A tryptophan on a loop between helices is the most distinctive residue of the site considered here, on a VbhA family antitoxin from Clostridium. Around it lie tyrosines, aliphatic side chains and scattered charges, against which a 91-residue helical minibinder is modelled. Every structure and every verdict on binding comes from computation, and none from experiment.

The target sequence is: MNIFSEKEKRDNWDFAININQLDGEWIPSEEYMDFVKKEIKGEITTQEIRELLNKKYSSKYLEVIV

The starting binder is: NKNKKKKAKKKLKKFKKLMKFLDKFIEKYEDMPNLEAILTVIYYLIERVMTNDSLRSKLKAISVAMAFLRDNGIDEDDVDELQELFEELAQ

Computed backbone of the complex, before any changes:
Amino acid sequence: MNIFSEKEKRDNWDFAININQLDGEWIPSEEYMDFVKKEIKGEITTQEIRELLNKKYSSKYLEVIV
Amino acid sequence: NKNKKKKAKKKLKKFKKLMKFLDKFIEKYEDMPNLEAILTVIYYLIERVMTNDSLRSKLKAISVAMAFLRDNGIDEDDVDELQELFEELAQ
Repeated sequence: MNIFSEKEKRDNWDFAININQLDGEWIPSEEYMDFVKKEIKGEITTQEIRELLNKKYSSKYLEVIV
Repeated sequence: NKNKKKKAKKKLKKFKKLMKFLDKFIEKYEDMPNLEAILTVIYYLIERVMTNDSLRSKLKAISVAMAFLRDNGIDEDDVDELQELFEELAQ
């Protein structure tokens, strides 16, 4: 039940980006960055991001299988 | 097309394994004050591992993220399990 300010959420994501993005060789998708922007604004929660990622990548590979 | 479907089945299985572990992880650490920061690192790493083409780059990103988790109160056994799951998924 932690409620973080918009600044704290932005700092969390900035940190995650910094440790995962070393030389700029990789760029996350626009869809993913839209999730991040919404979480920073409080429009969705981190639990919803987990659910969105689960749906995104499960659907992606199911389409190949079927 | 046969090889493409086989690779996709393996990837989906590994992804589901990671996501199931993550559910248990979130429940275990739900009272930790910095859980949200840890989750943002994990979710960004998932996106990178699932979309980045470079295995070397993915393995480096995994190592850095796991070091962060170790430094922030996550049990060594859980970090080791997450690292294995991410490394399997990165392949």

The binder's first helix runs along the target from Arg50 to Ile65, its second lies among the target's Trp13, Trp26 and Tyr32, and its third reaches the target's Ile19 and Leu22. Each mutant carries one substitution in the binder and is compared with the running best, initially the starting design.

The first mutant has phenylalanine in place of Glu47, which rests against the target's Trp26, Pro28 and Tyr32, hydrogen-bonds to Ser29 and Tyr57, and forms a salt bridge with Lys56. Predicted binding is down against the running best. The ring touches Trp26, Ser29 and Tyr32 but makes none of the polar bonds, which packing apparently cannot replace.

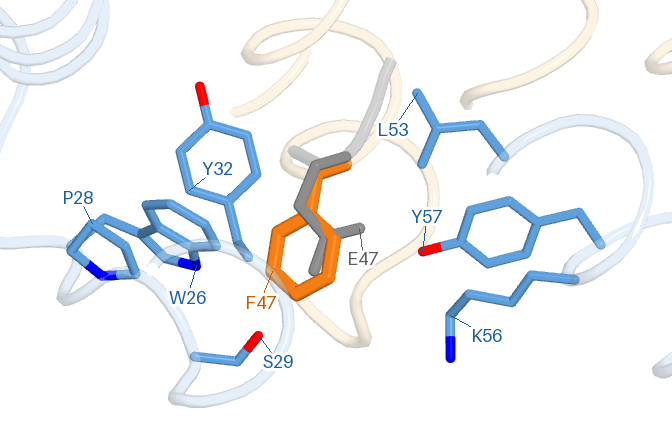
Phenylalanine in place of Glu47 near Trp26, Ser29 and Lys56, with the old side chain gray, the new one orange and target residues blue. Each close-up shows one of several predicted models, with close polar atoms joined by dashes; only those that persist from model to model count as bonds in the text.

Leucine in place of Val41 enlarges a side chain that meets the target's Phe15, Ala16 and Ile19. Engagement with the target likely remains steady in the model. Leucine retains Ala16 and Ile19 but leaves Phe15, suggesting that this greasy patch accepts either aliphatic residue. Valine stays.

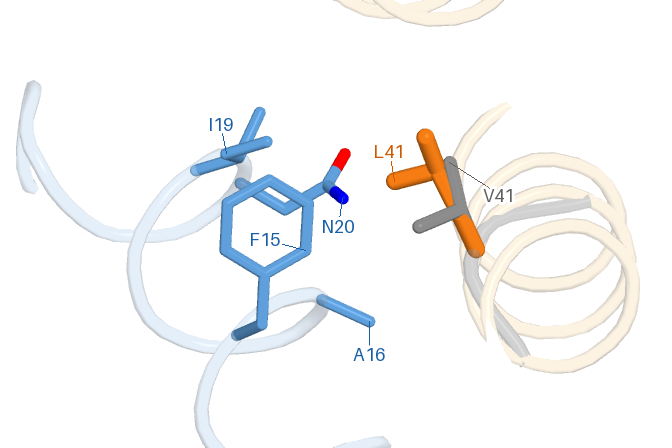
Leucine in place of Val41, with the target's Phe15, Ala16 and Ile19.

Aspartate in place of Glu47 shortens the side chain that links the target's Ser29, Lys56 and Tyr57. This seems to hurt predicted binding. The bonds to Lys56 and Tyr57 survive, but those to Ser29 and the contact with Pro28 do not, so reach probably matters as well as charge.

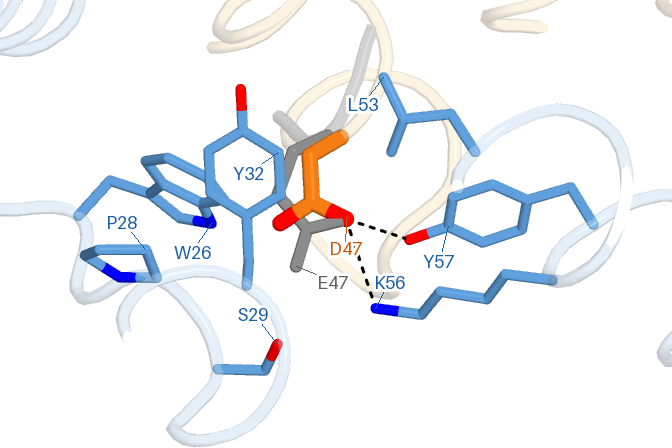
Aspartate in place of Glu47, with the target's Ser29, Lys56 and Tyr57.

The next mutant has tryptophan in place of Thr51, a binder loop residue that hydrogen-bonds to the target's Trp26 and touches Tyr57. For this binder, the substitution is predicted to hinder binding. The indole lies against Trp26 without the hydrogen bond or the Tyr57 contact, and may be too bulky to settle between them.

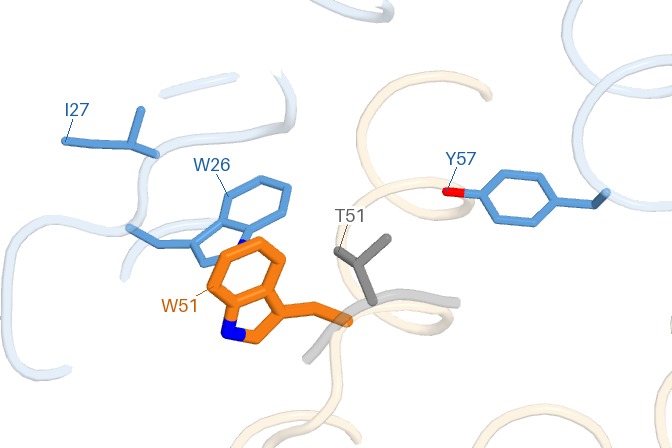
Tryptophan in place of Thr51, with the target's Trp26 and Tyr57.

Serine in place of Glu47 puts a small hydroxyl where the carboxylate meets the target's Ser29, Lys56 and Tyr57. The change seems to hurt in the model. Serine touches only Tyr32 and is presumably too short to reach those polar partners.

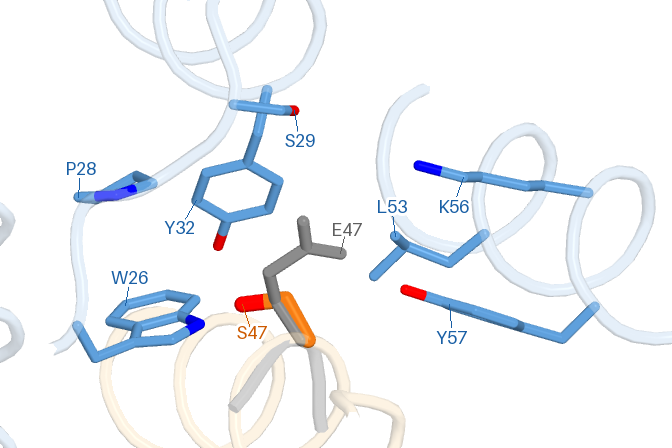
Serine in place of Glu47, with the target's Ser29, Tyr32 and Lys56.

Leucine in place of Glu47 offers pure hydrocarbon to the same mixture of target rings and polar groups. Computed binding falls below that of the running best. Leucine nestles among Trp26, Tyr32, Leu53 and Tyr57, but the lost hydrogen bonds and salt bridge appear to be worth more.

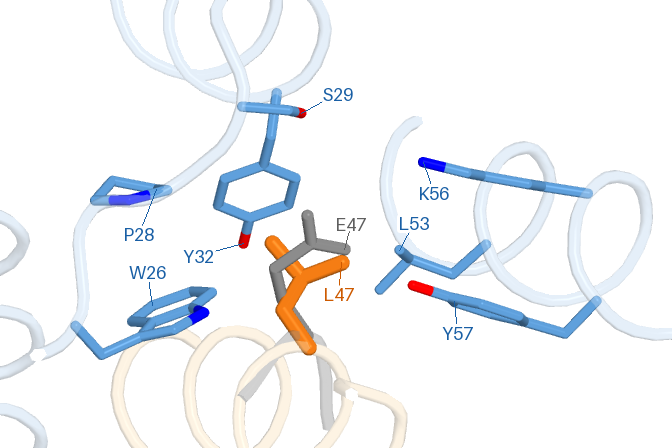
Leucine in place of Glu47, with the target's Trp26, Tyr32, Leu53 and Tyr57.

Glutamate in place of Tyr43 removes a ring that contacts the target's Trp13, Thr46, Ile49, Arg50 and Leu53, at a position with a backbone hydrogen bond to Tyr32. Engagement is expected to hold about steady. That bond persists, while packing shrinks to Thr46 and Arg50. A negative charge near Arg50 may offset the loss, although no salt bridge appears. Tyrosine is retained.

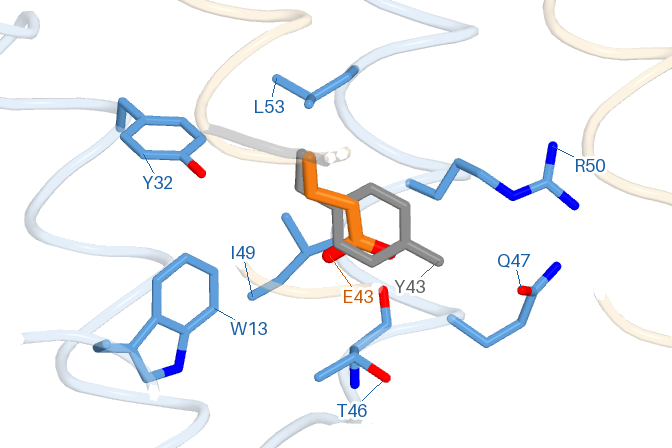
Glutamate in place of Tyr43, with the target's Tyr32, Thr46 and Arg50.

On the binder's first helix, threonine in place of Phe15 removes a ring lying against the target's Asn54 and Tyr57. The prediction is that this hurts binding. Threonine only grazes those residues, Ser58 and Tyr61, so a larger side chain is probably needed to span the gap between the helices.

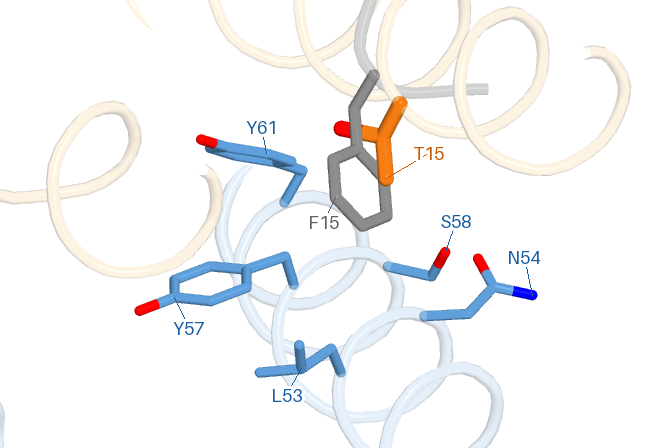
Threonine in place of the binder's Phe15, with the target's Asn54 and Tyr57.

Methionine in place of Tyr44 alters a residue enclosed by the target's Ala16, Ile17, Asn20, Trp26, Pro28 and Tyr32, with a backbone hydrogen bond to the last. For this binder, methionine is predicted to help binding, and the mutant becomes the running best. The hydrogen bond goes, but the packing partners remain and Trp13 joins them. A flexible chain plausibly follows this largely hydrophobic pocket better than a rigid ring.

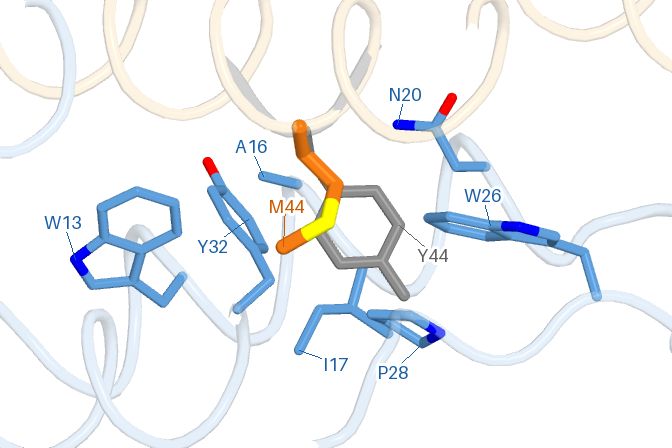
Methionine in place of Tyr44, with the target's Trp13, Ile17, Trp26 and Tyr32.

With Met44 carried forward, serine in place of Asn52 changes a loop residue that now has no consistent contact with the target. The substitution seems to do nothing to predicted binding and is not kept. Serine merely brushes the target's Trp26, as befits a position at the rim.

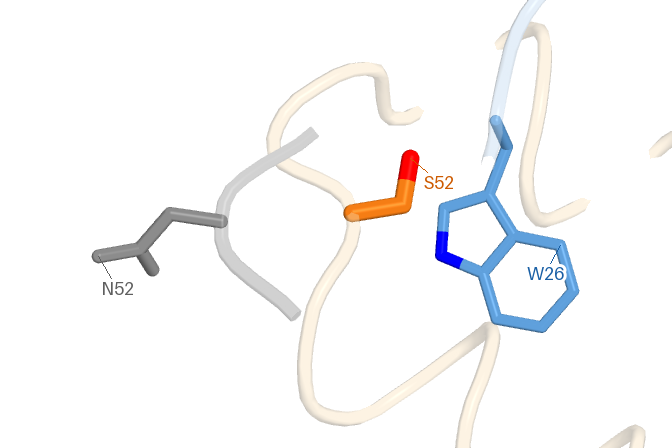
Serine in place of Asn52, with the target's Trp26.

Aspartate in place of Glu47 returns in the Met44 background, where glutamate still bonds to the target's Ser29, Lys56 and Tyr57 and touches Trp26 and Tyr32. Modelled binding is down relative to the running best. Aspartate again holds Lys56 and Tyr57 but loses Ser29, and here Trp26 too, reinforcing the inference that it is too short.

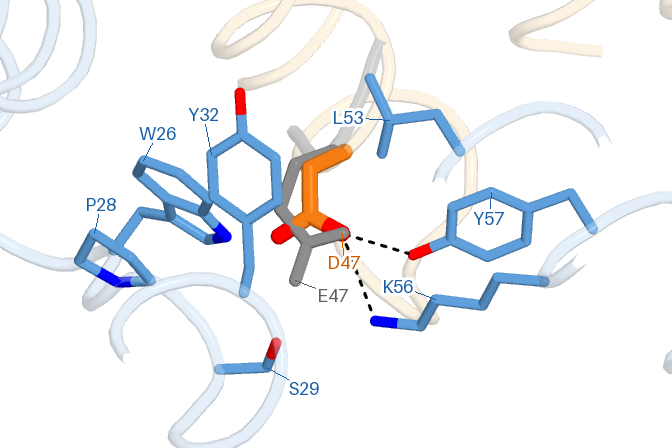
Aspartate in place of Glu47, with the target's Trp26, Ser29, Lys56 and Tyr57.

Phenylalanine in place of Met44 puts a ring into the pocket lined by the target's Trp13, Ile17, Trp26 and Tyr32. Engagement likely fades, according to the model. Phenylalanine keeps all of methionine's partners, adds Met33 and restores the backbone hydrogen bond to Tyr32, so the contacts do not explain the decline. Since both aromatics trail methionine, shape or flexibility may be responsible.

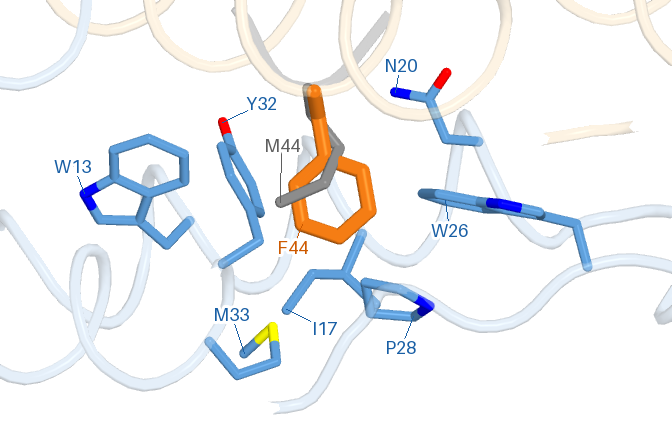
Phenylalanine in place of Met44, with the target's Trp13, Trp26, Tyr32 and Met33.

Tyrosine in place of Glu47 presents an uncharged hydrogen-bonding group to glutamate's partners on the target, Ser29, Lys56 and Tyr57. It appears to hurt computed binding. Tyrosine bonds to Ser29 and lies against Trp26, Pro28 and Tyr32, but gives up Lys56 and Tyr57. This is the converse of aspartate, and suggests that neither half of the polar network suffices alone.

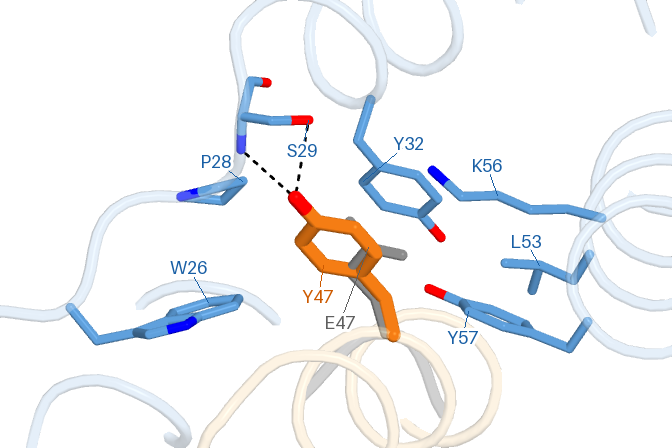
Tyrosine in place of Glu47, with the target's Ser29, Lys56 and Tyr57.

Arginine in place of Tyr43 brings positive charge to a position now touching the target's Thr46, Arg50 and Leu53. For this binder, it is expected to hinder binding. The backbone hydrogen bond to Tyr32 and the contacts with Thr46 and Leu53 remain, but contact with Arg50 disappears. Repulsion between the arginines would fit the earlier tolerance of glutamate.

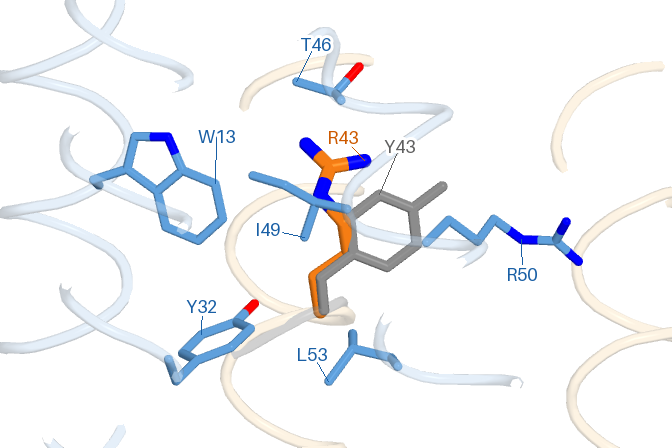
Arginine in place of Tyr43, with the target's Thr46, Arg50 and Leu53.

Valine in place of Arg48 shortens a residue that rests on the target's Asn20 and Trp26 and, in the running best, pairs with its Asp23. The change is predicted to hurt. Valine still meets Asn20 and Trp26, leaving the lost salt bridge as the likeliest cause.

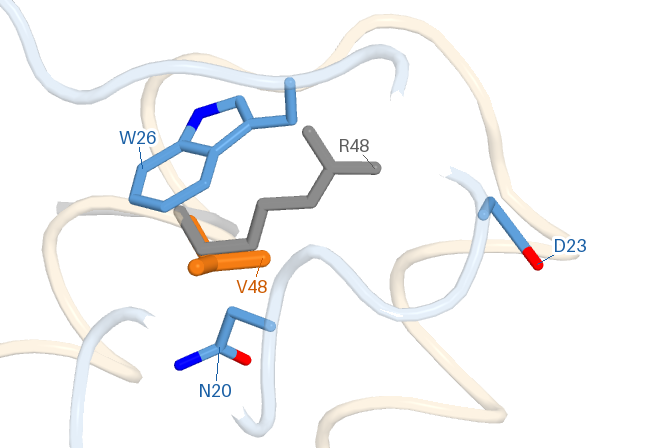
Valine in place of Arg48, with the target's Asn20, Asp23 and Trp26.

Valine in place of Thr40 exchanges a hydroxyl for a methyl on a residue that touches the target's Asn12 and Trp13 and hydrogen-bonds to the Asn12 backbone. Predicted binding is up by a wide margin, making this the running best. Valine keeps both packing partners without the hydrogen bond, while the binder's Pro33 gains a backbone hydrogen bond with the target's Asn2 and its Glu36 meets Met1. A nonpolar group of similar size probably suits the surface beside Trp13, and the added contacts with the target's N-terminus may contribute.

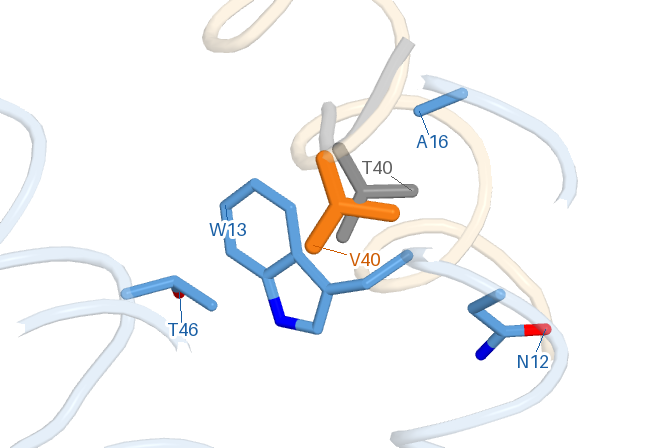
Valine in place of Thr40, with the target's Asn12 and Trp13.

In the design carrying Val40 and Met44, phenylalanine in place of Val40 enlarges the group facing the target's Asn12 and Trp13. Modelled engagement fades sharply. The ring extends to Glu39 and Thr46, while the binder's Pro33 loses its bond to Asn2 and its Glu36 loses packing against Met1 and Thr46. The extra bulk likely disturbs how this end of the helix sits.

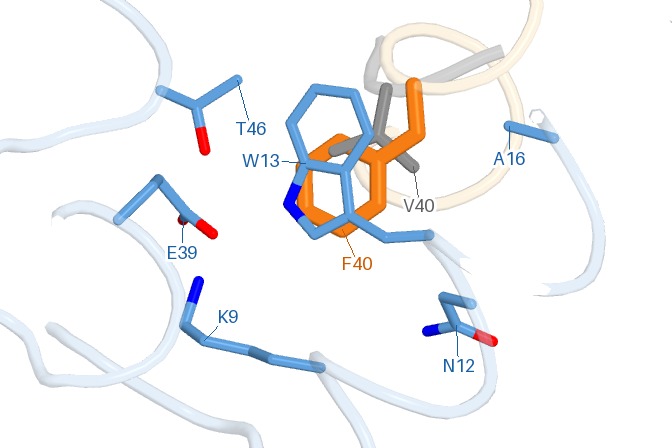
Phenylalanine in place of Val40, with the target's Asn12, Trp13, Glu39 and Thr46.

On the binder's third helix, histidine in place of Ala61 enlarges a residue touching the target's Asn20. It seems neutral for predicted binding, and alanine stays. Histidine hydrogen-bonds to the backbone of Asn20 and Leu22 and also reaches Asp23. Small contact losses elsewhere, or the cost of removing water from polar groups, may cancel these gains.

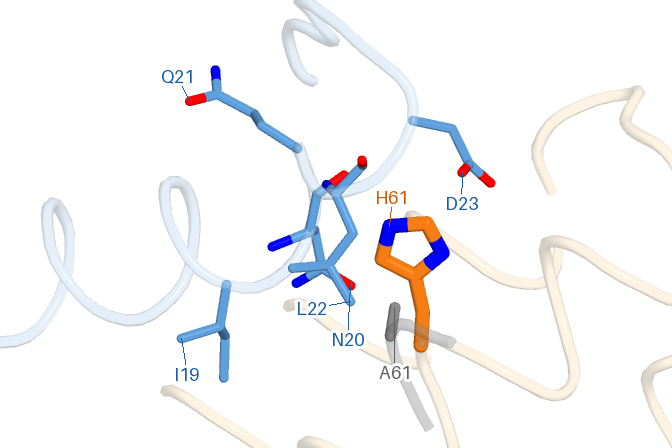
Histidine in place of Ala61, with the target's Asn20, Leu22 and Asp23.

The best design overall therefore has valine in place of Thr40 and methionine in place of Tyr44. Its interface is modelled with confidence, and it is predicted to bind far better than the start.

Its sequence is: NKNKKKKAKKKLKKFKKLMKFLDKFIEKYEDMPNLEAILVVIYMLIERVMTNDSLRSKLKAISVAMAFLRDNGIDEDDVDELQELFEELAQ

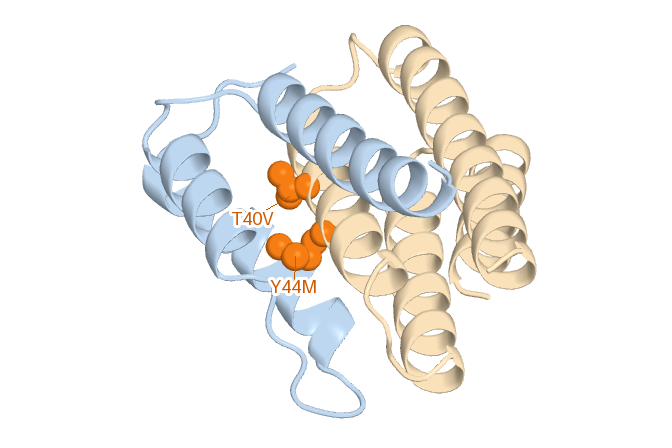
The whole final complex, with the target pale blue, the binder pale orange and the substituted side chains, Val40 and Met44, as orange spheres.

The predictions favor a binder whose second helix matches this target closely in size and polarity. Position 40 calls for a small, branched, nonpolar residue beside the target's Trp13, and position 44 for flexible methionine in the pocket formed by Trp13, Ile17, Trp26 and Tyr32. Position 47 prefers glutamate to every alternative tried, apparently because it reaches the target's Ser29, Lys56 and Tyr57 together. Supporting these are the binder's Arg48 near the target's Asp23, its Thr51 beside Trp26 and its Phe15 against Tyr57, while binder positions 41, 52 and 61 tolerate the replacements examined. The models disfavor rings at positions 40 and 44, tryptophan at 51, shorter residues at 15 and 48, and positive charge at 43 beside the target's Arg50. They also caution against simply adding contacts, since a side chain that touches more of this target is not necessarily predicted to bind it better.